# Interface substitutions in a minibinder against a Taylorella equigenitalis nuclease-like protein

The target was the nuclease-like protein from Taylorella equigenitalis.

Target sequence: MQKILWIFLFFTPFVAQAETIVCNVVGVFDGDTFKCLTKNKVEEVIRLKGIDAPEKKQPFGNKAKKQLSDLIFGKDVLVNYSEEDIYKRLVGDVLFEGRLINQDMVASGYAWVFRKYNRDKKYLEIEAEARKNHLGIWSQKNPTYPSKFRRSTRKY

Starting binder sequence: DPEKRRELMEETLEKAEKMGDSELLKELRESLEQVKKYGPNSREYQIYVHVFLSILFWRGLGSSPEFKEAVAEFYELQGGKGNSPLYQAIAKAL

This is the structural model for those sequences.
């Protein structure tokens, strides 16, 4: 029956679609990861999309955590996400009062653009400006990418 | 009441997702005027602004002059310090 084939094409089940949630920030783990509580009392772990903050033990790690906490801790934020990573974190854009927190972390000098996953020219311009002004991590002579720091501190 | 705030945000989000871009921009401007007019007594309109800006951003209107102007205006109405070096860097990024 042509109707069955038509319905099957209409209901192809795996089209990833962005979703938006409202949640209250109840914990900040580092400069790009936090925990929030939804209306259904579900805890979600949020990863800021397209940026990479210093690791906790890396130089500026605690300052990046503090920067994110100062921006959003205890606030109700909107999270727009379309994927969950292998750690079950929602990977998304975080908005508070019309400000994109992902970009604010880069603009303040407390995160890199995660260039493997983020080719947005606006993010690159923001990072370049923070670097030019020696903000945060850019006050260091040779700042180390978080991925390289993770490998260099790994134990055998 | 934090629970009432989240409930209103969710209700506003559901309504805003059904609006077209022109309607959202109109509602955003009107809500900003109410925030300016009533100051501390405008908490519901502040929630509307927050939600409308978020939806407009996700629809790709974040680079428009109208959006940038609205974000800057809302930040000032919230008591933001426009002269701090960190705020200037963030505001320039918008």
């Amino acid at each position: 029956m042509q109707k069955i084939l038509w319905i099957f094409l209409f209901f192809t089940p795996f089209v990833a679609q962005a979703e938006t949630i409202v949640c209250n920030v109840v914990g900040v783990f580092d400069g790009d990861t936090f925990k929030c509580l939804t209306k259904n009392k579900v805890e979600e772990v949020i990863r800021l999309k397209g940026i990479d903050a210093p690791e906790k033990k890396q130089p500026f790690g605690n300052k990046a955590k503090k920067q994110l906490s100062d921006l959003i801790f205890g606030k109700d934020v909107l999270v727009n996400y379309s994927e969950e990573d292998i750690y079950k974190r929602l990977v998304g854009d975080v908005l508070f009062e019309g400000r994109l927190i992902n970009q604010d972390m880069v603009a303040s000098g407390y995160a890199w653009v995660f260039r493997k996953y983020n080719r947005d020219k606006k993010y690159l311009e923001i990072e370049a400006e923070a670097r030019k002004n020696h903000l945060g991590i850019w006050s260091q002579k040779n700042p180390t990418y978080p991925s390289k720091f993770r490998r260099s501190t790994r134990k055998y | 009441d934090p629970e009432k705030r989240r409930e209103l945000m969710e209700e506003t989000l559901e309504k805003a997702e059904k609006m077209g871009d022109s309607e959202l921009l109109k509602e955003l401007r009107e809500s900003l005027e109410q925030v300016k007019k009533y100051g501390p007594n405008s908490r519901e309109y502040q929630i509307y602004v927050h939600v409308f800006l978020s939806i407009l951003f996700w629809r790709g209107l974040g680079s428009s002059p109208e959006f940038k102007e609205a974000v800057a205006e809302f930040y000032e109405l919230q008591g933001g310090k426009g002269n701090s070096p960190l705020y200037q860097a963030i505001a320039k990024a918008l």

All structures were computer models, and the effects on binding were predicted from them rather than measured.

## Helices 1 and 3 against the target's strands and loops

The first variant carried E10K in binder helix 1, where E10 had rested against target V22 and K39. Predicted affinity after E10K stood below that of the starting design, which remained the current lead. The variant could not be placed reliably on the target. Reversing the charge beside K39 may have turned an attraction into a repulsion.

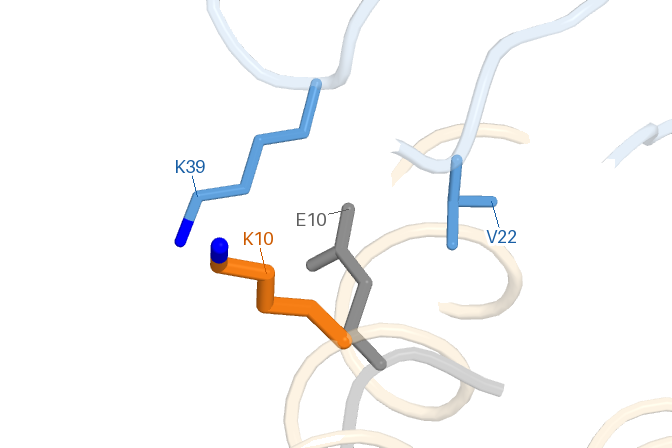
E10K beside target V22 and K39, with the old side chain in gray, the new one in orange and target residues in blue. These views use one predicted model apiece and draw its polar contacts as dashes; the description keeps to bonds found in a majority of the models.

F57H changed a helix 3 phenylalanine that had touched target L95 and L100. For this variant, modelled binding improved, and it became the current lead. H57 kept those contacts and added a hydrogen bond to the backbone of target G98, suggesting that a smaller, polar ring suited the edge of this loop. Binder H50 also gained a hydrogen bond to the target's D76 backbone. Binder W58 gained one to target N80 while losing T20 and L78, and binder L86 lost contact with target S108.

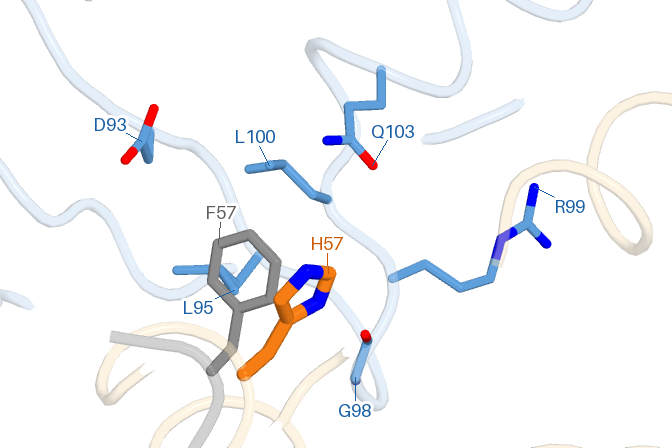
F57H with target L95, G98 and L100.

H50Y replaced a helix 3 histidine that had lain against target F96 and E97 and hydrogen-bonded to the backbones of D76 and E97. With H50Y in place, computed binding was weaker than for the current lead, so H50 was kept. No dependable binding geometry emerged. The longer tyrosine may have fitted poorly so close to the target's main chain.

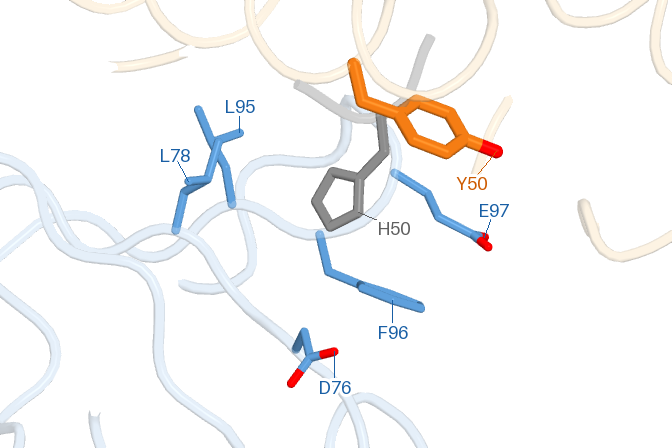
H50Y with target D76, F96 and E97.

R6L removed a helix 1 arginine that had touched target N24 and formed a salt bridge with D76. Predicted affinity after R6L stood far above that of the current lead, and the substitution was carried forward. L6 settled against target V22, C23, K39 and D76, while binder M9 picked up contact with target L78. A compact hydrophobic side chain probably gained more by covering this strand surface than arginine had from a salt bridge, which must compete with water.

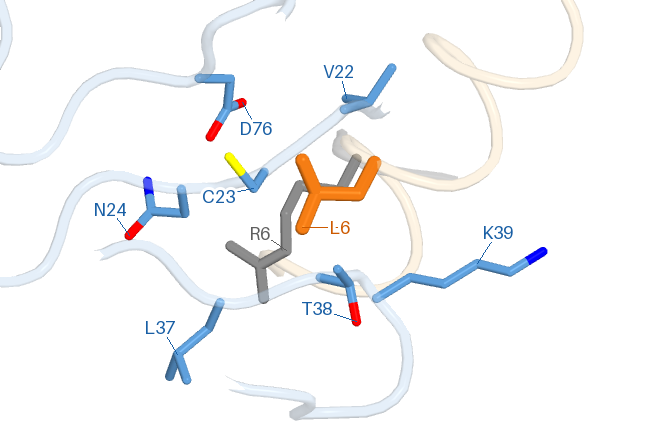
R6L among target V22, C23, N24, K39 and D76.

The next variant combined H57V with Q78K in helix 4. H57 had contacted target L95, L100 and the G98 backbone, and Q78 had hydrogen-bonded to target E97. Binding was predicted to improve, and both substitutions entered the current lead. V57 lay against L95 and G98 without the histidine's hydrogen bond, and K78 formed a salt bridge with E97. Compact nonpolar packing, the new charge pair or both could have been responsible, since neither substitution was tested alone.

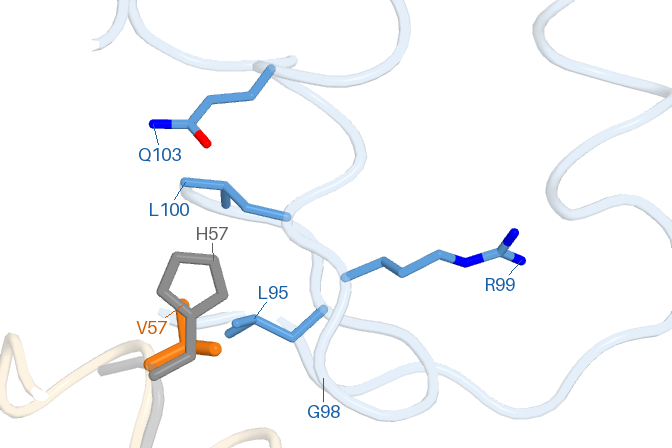
H57V with target L95, G98 and L100.

W58I altered a helix 3 tryptophan that, in the current lead, spanned target T20, L78, N80 and L95. With W58I in place, modelled binding was stronger, and this variant became the current lead. I58 touched only N80 and L95, but binder S54 gained a hydrogen bond to the backbone of target G98. The smaller side chain may have let the helix sit more snugly against that loop.

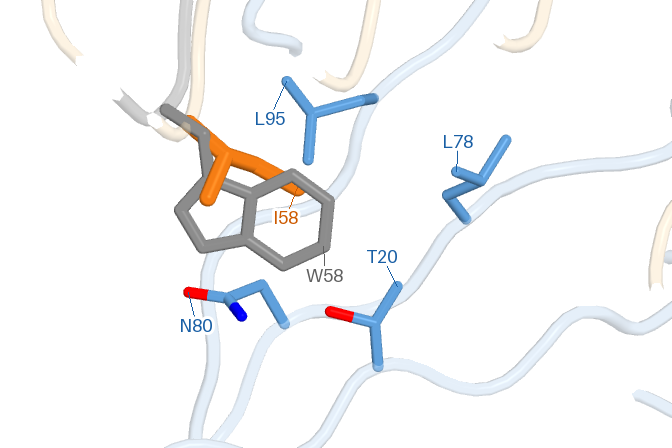
W58I with target T20, L78, N80 and L95.

## Helices 3 and 4 around the target's E97 loop

H50L put leucine in place of the histidine that touched target F96 and bridged the D76 and E97 backbones. Computed affinity after H50L stood far below that of the current lead, and the variant was dropped. It yielded no trustworthy model of the complex. A branched, nonpolar side chain may have crowded the polar backbone groups while offering them no hydrogen bond.

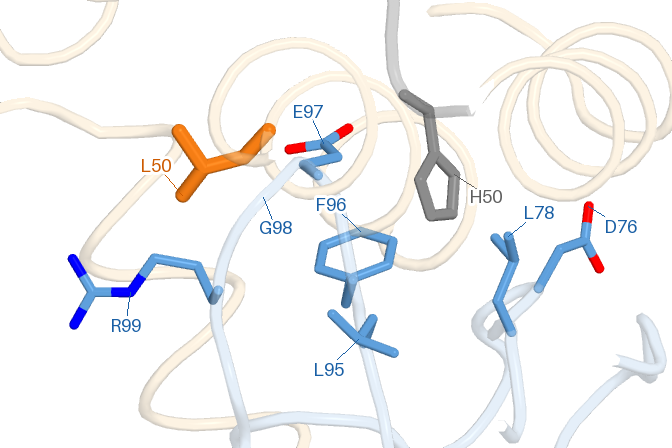
H50L, with the variant laid onto the earlier design's pose, near target D76, F96 and E97.

F74N exchanged a helix 4 phenylalanine that had leaned on target E97. For this variant, predicted binding persisted essentially unchanged, and the current lead was retained. N74 only grazed E97, and binder L6 lost a contact it had been making with target T38. The aromatic ring apparently contributed little beside this charged residue.

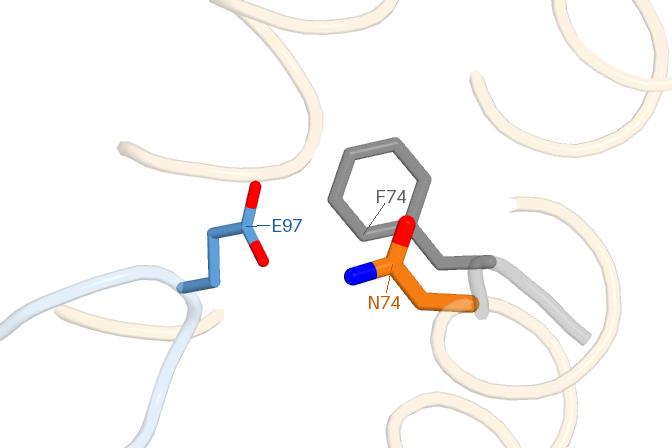
F74N beside target E97.

H50A cut back to a methyl group the binder side chain that met target D76, F96 and E97. With H50A in place, expected binding was about the same as for the current lead, which kept H50. A50 touched E97 without the histidine's hydrogen bonds. In helix 1, R5 gained packing against target D76, L6 lost target V22 and T38, and M9 lost target L78. The hydrogen bonds at position 50 thus appeared dispensable, and the losses with tyrosine and leucine more likely reflected a poor fit that the small alanine avoided.

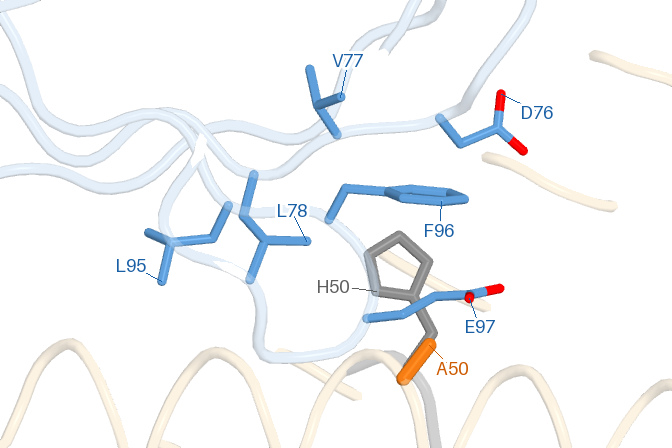
H50A with target D76, F96 and E97.

## Contacts along helices 5, 1 and 3

L86A shortened a helix 5 leucine that had contacted D104, A107 and S108 on a target helix. Predicted affinity after L86A stood level with that of the current lead, and the substitution was not adopted. A86 was modelled against target L71 instead. Such a shift at no apparent cost suggested that this part of the binder was only loosely positioned.

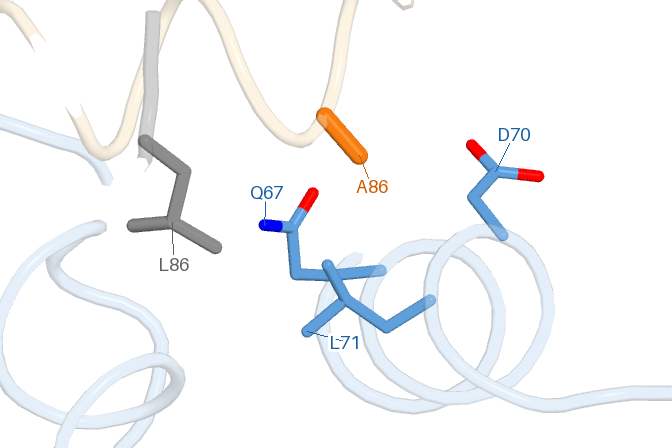
L86A, with the old binder laid onto the new pose, near target Q67, D70 and L71.

M9L in helix 1 was paired with A93T in helix 5. M9 had lain across target V22, D76 and L78, whereas A93 had only brushed target K122 and I126. For this variant, computed binding deteriorated sharply, and neither substitution was kept. No reliable bound arrangement was found. Leucine may have fitted the strands less well than the flexible methionine, or the β-branched threonine may have disturbed its helix, but the effects could not be separated.

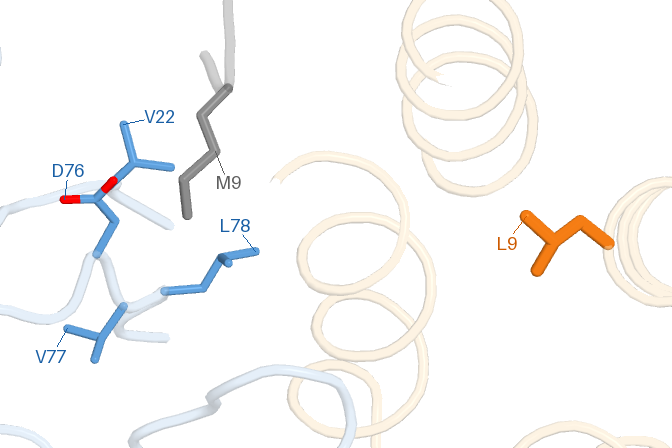
M9L, with the variant laid onto the earlier design's pose, near target V22, D76 and L78.

L53M changed a helix 3 leucine that had touched target E97. With L53M in place, modelled binding was about the same as for the current lead, so L53 stayed. M53 reached target G98 as well as E97, but binder S54 lost its hydrogen bond to the G98 backbone. The gain and the loss may have offset each other.

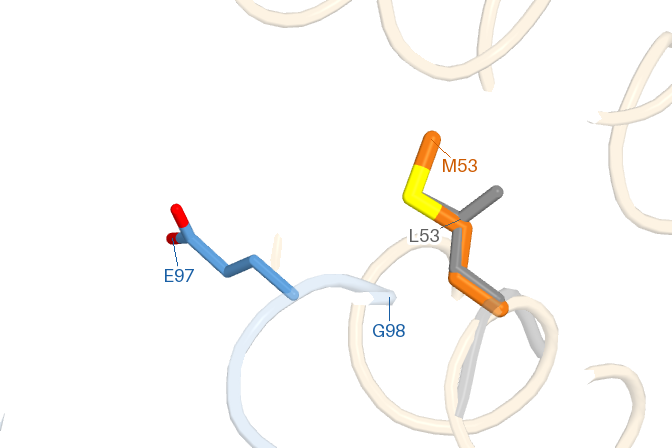
L53M beside target E97 and G98.

R5N replaced the helix 1 arginine that still formed a salt bridge with target D76. Expected affinity after R5N stood level with that of the current lead, which retained R5. The shorter, neutral N5 scarcely reached D76. As at binder position 6, a salt bridge to this aspartate seemed unnecessary.

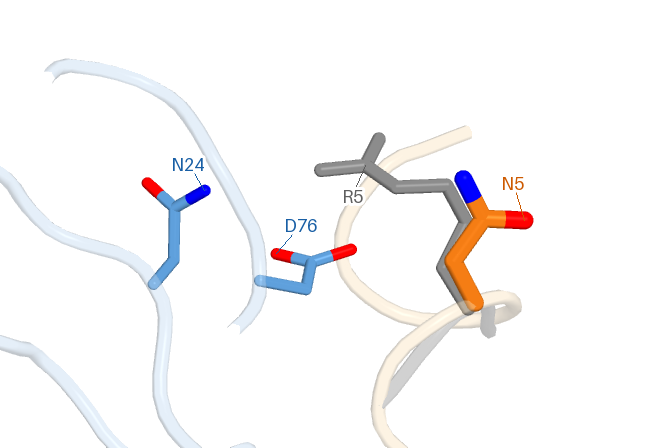
R5N with target N24 and D76.

Y87Q removed a helix 5 tyrosine that had rested on target R99. For this variant, binding was predicted to remain much as it was, and the substitution was not carried forward. Q87 made no consistent contact with the target, and binder I90 lost contact with target D104. These helix 5 interactions therefore probably added little.

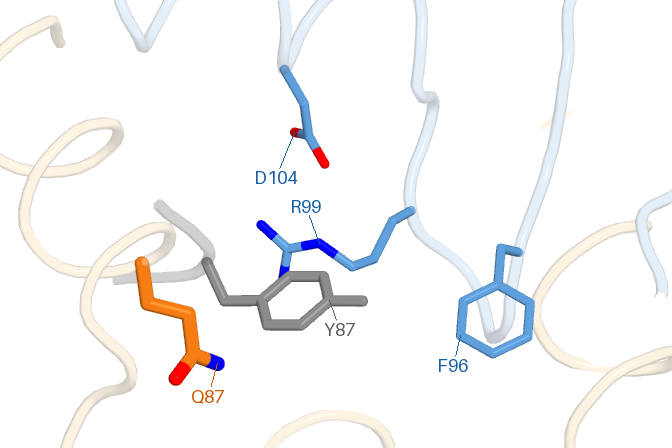
Y87Q with target F96, R99 and D104.

L6W and S54W together introduced tryptophans into helices 1 and 3. L6 had contacted target V22, C23, T38, K39 and D76, while S54 had touched target L78 and L95 and hydrogen-bonded to the G98 backbone. With both in place, predicted binding was far weaker than for the current lead, which was retained. The variant's position on the target was uncertain. Either large ring could have held its helix away from the target, although the pairing left open which mattered.

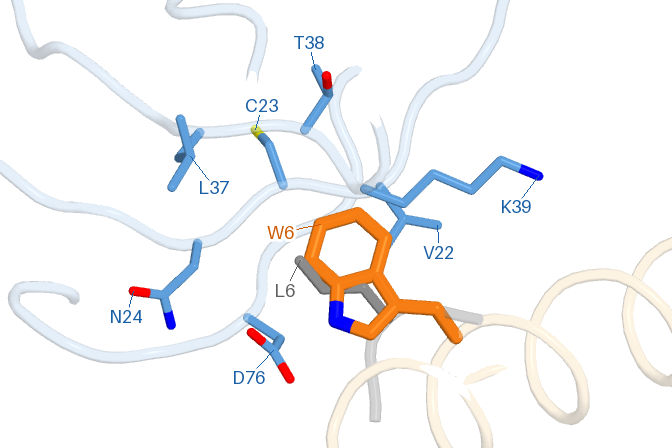
L6W among target V22, C23, T38, K39 and D76.

## The interface as a whole

The best design carried R6L, F57V (by way of histidine), W58I and Q78K. It was predicted to bind far better than the starting design, and its interface was modelled with confidence.

Final binder sequence: DPEKRLELMEETLEKAEKMGDSELLKELRESLEQVKKYGPNSREYQIYVHVFLSILVIRGLGSSPEFKEAVAEFYELKGGKGNSPLYQAIAKAL

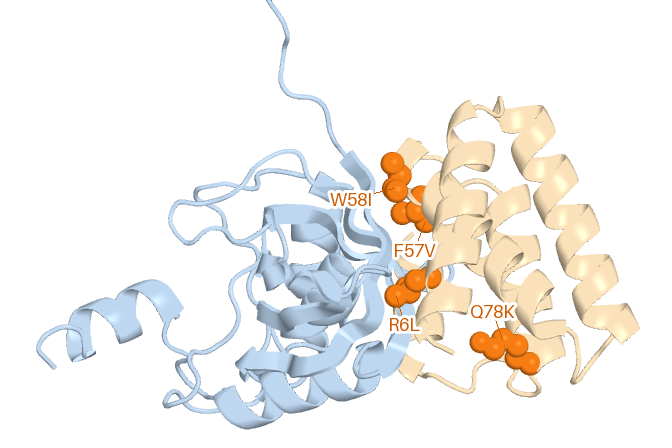
The whole final complex, with the target in pale blue, the binder in pale orange and side chains that differ from the start as orange spheres.

The predictions favored moderately sized hydrophobic side chains against the target's strands. In binder helix 1, leucine at position 6 gave the largest gain, covering the surface around target V22 beside binder M9, while E10 paired with target K39. In helix 3, isoleucine was preferred to tryptophan at position 58, and histidine to phenylalanine at 57, both against target L95. Valine at 57 did better still when accompanied by a lysine at 78 facing target E97. Nearby, the small binder residue S54 bonded to the target's G98 backbone, and position 50 accepted histidine or alanine.

The substitutions tried at binder positions 5, 53, 74, 86 and 87 each made little predicted difference, so those side chains seemed to carry less of the interface. The predictions argued against lysine at position 10 and against tyrosine or leucine at 50. They also disfavored M9L with A93T and L6W with S54W, though only as pairs. Overall, they favored close-fitting side chains over added bulk on helices 1 and 3, with complementary charges opposite target K39 and possibly E97.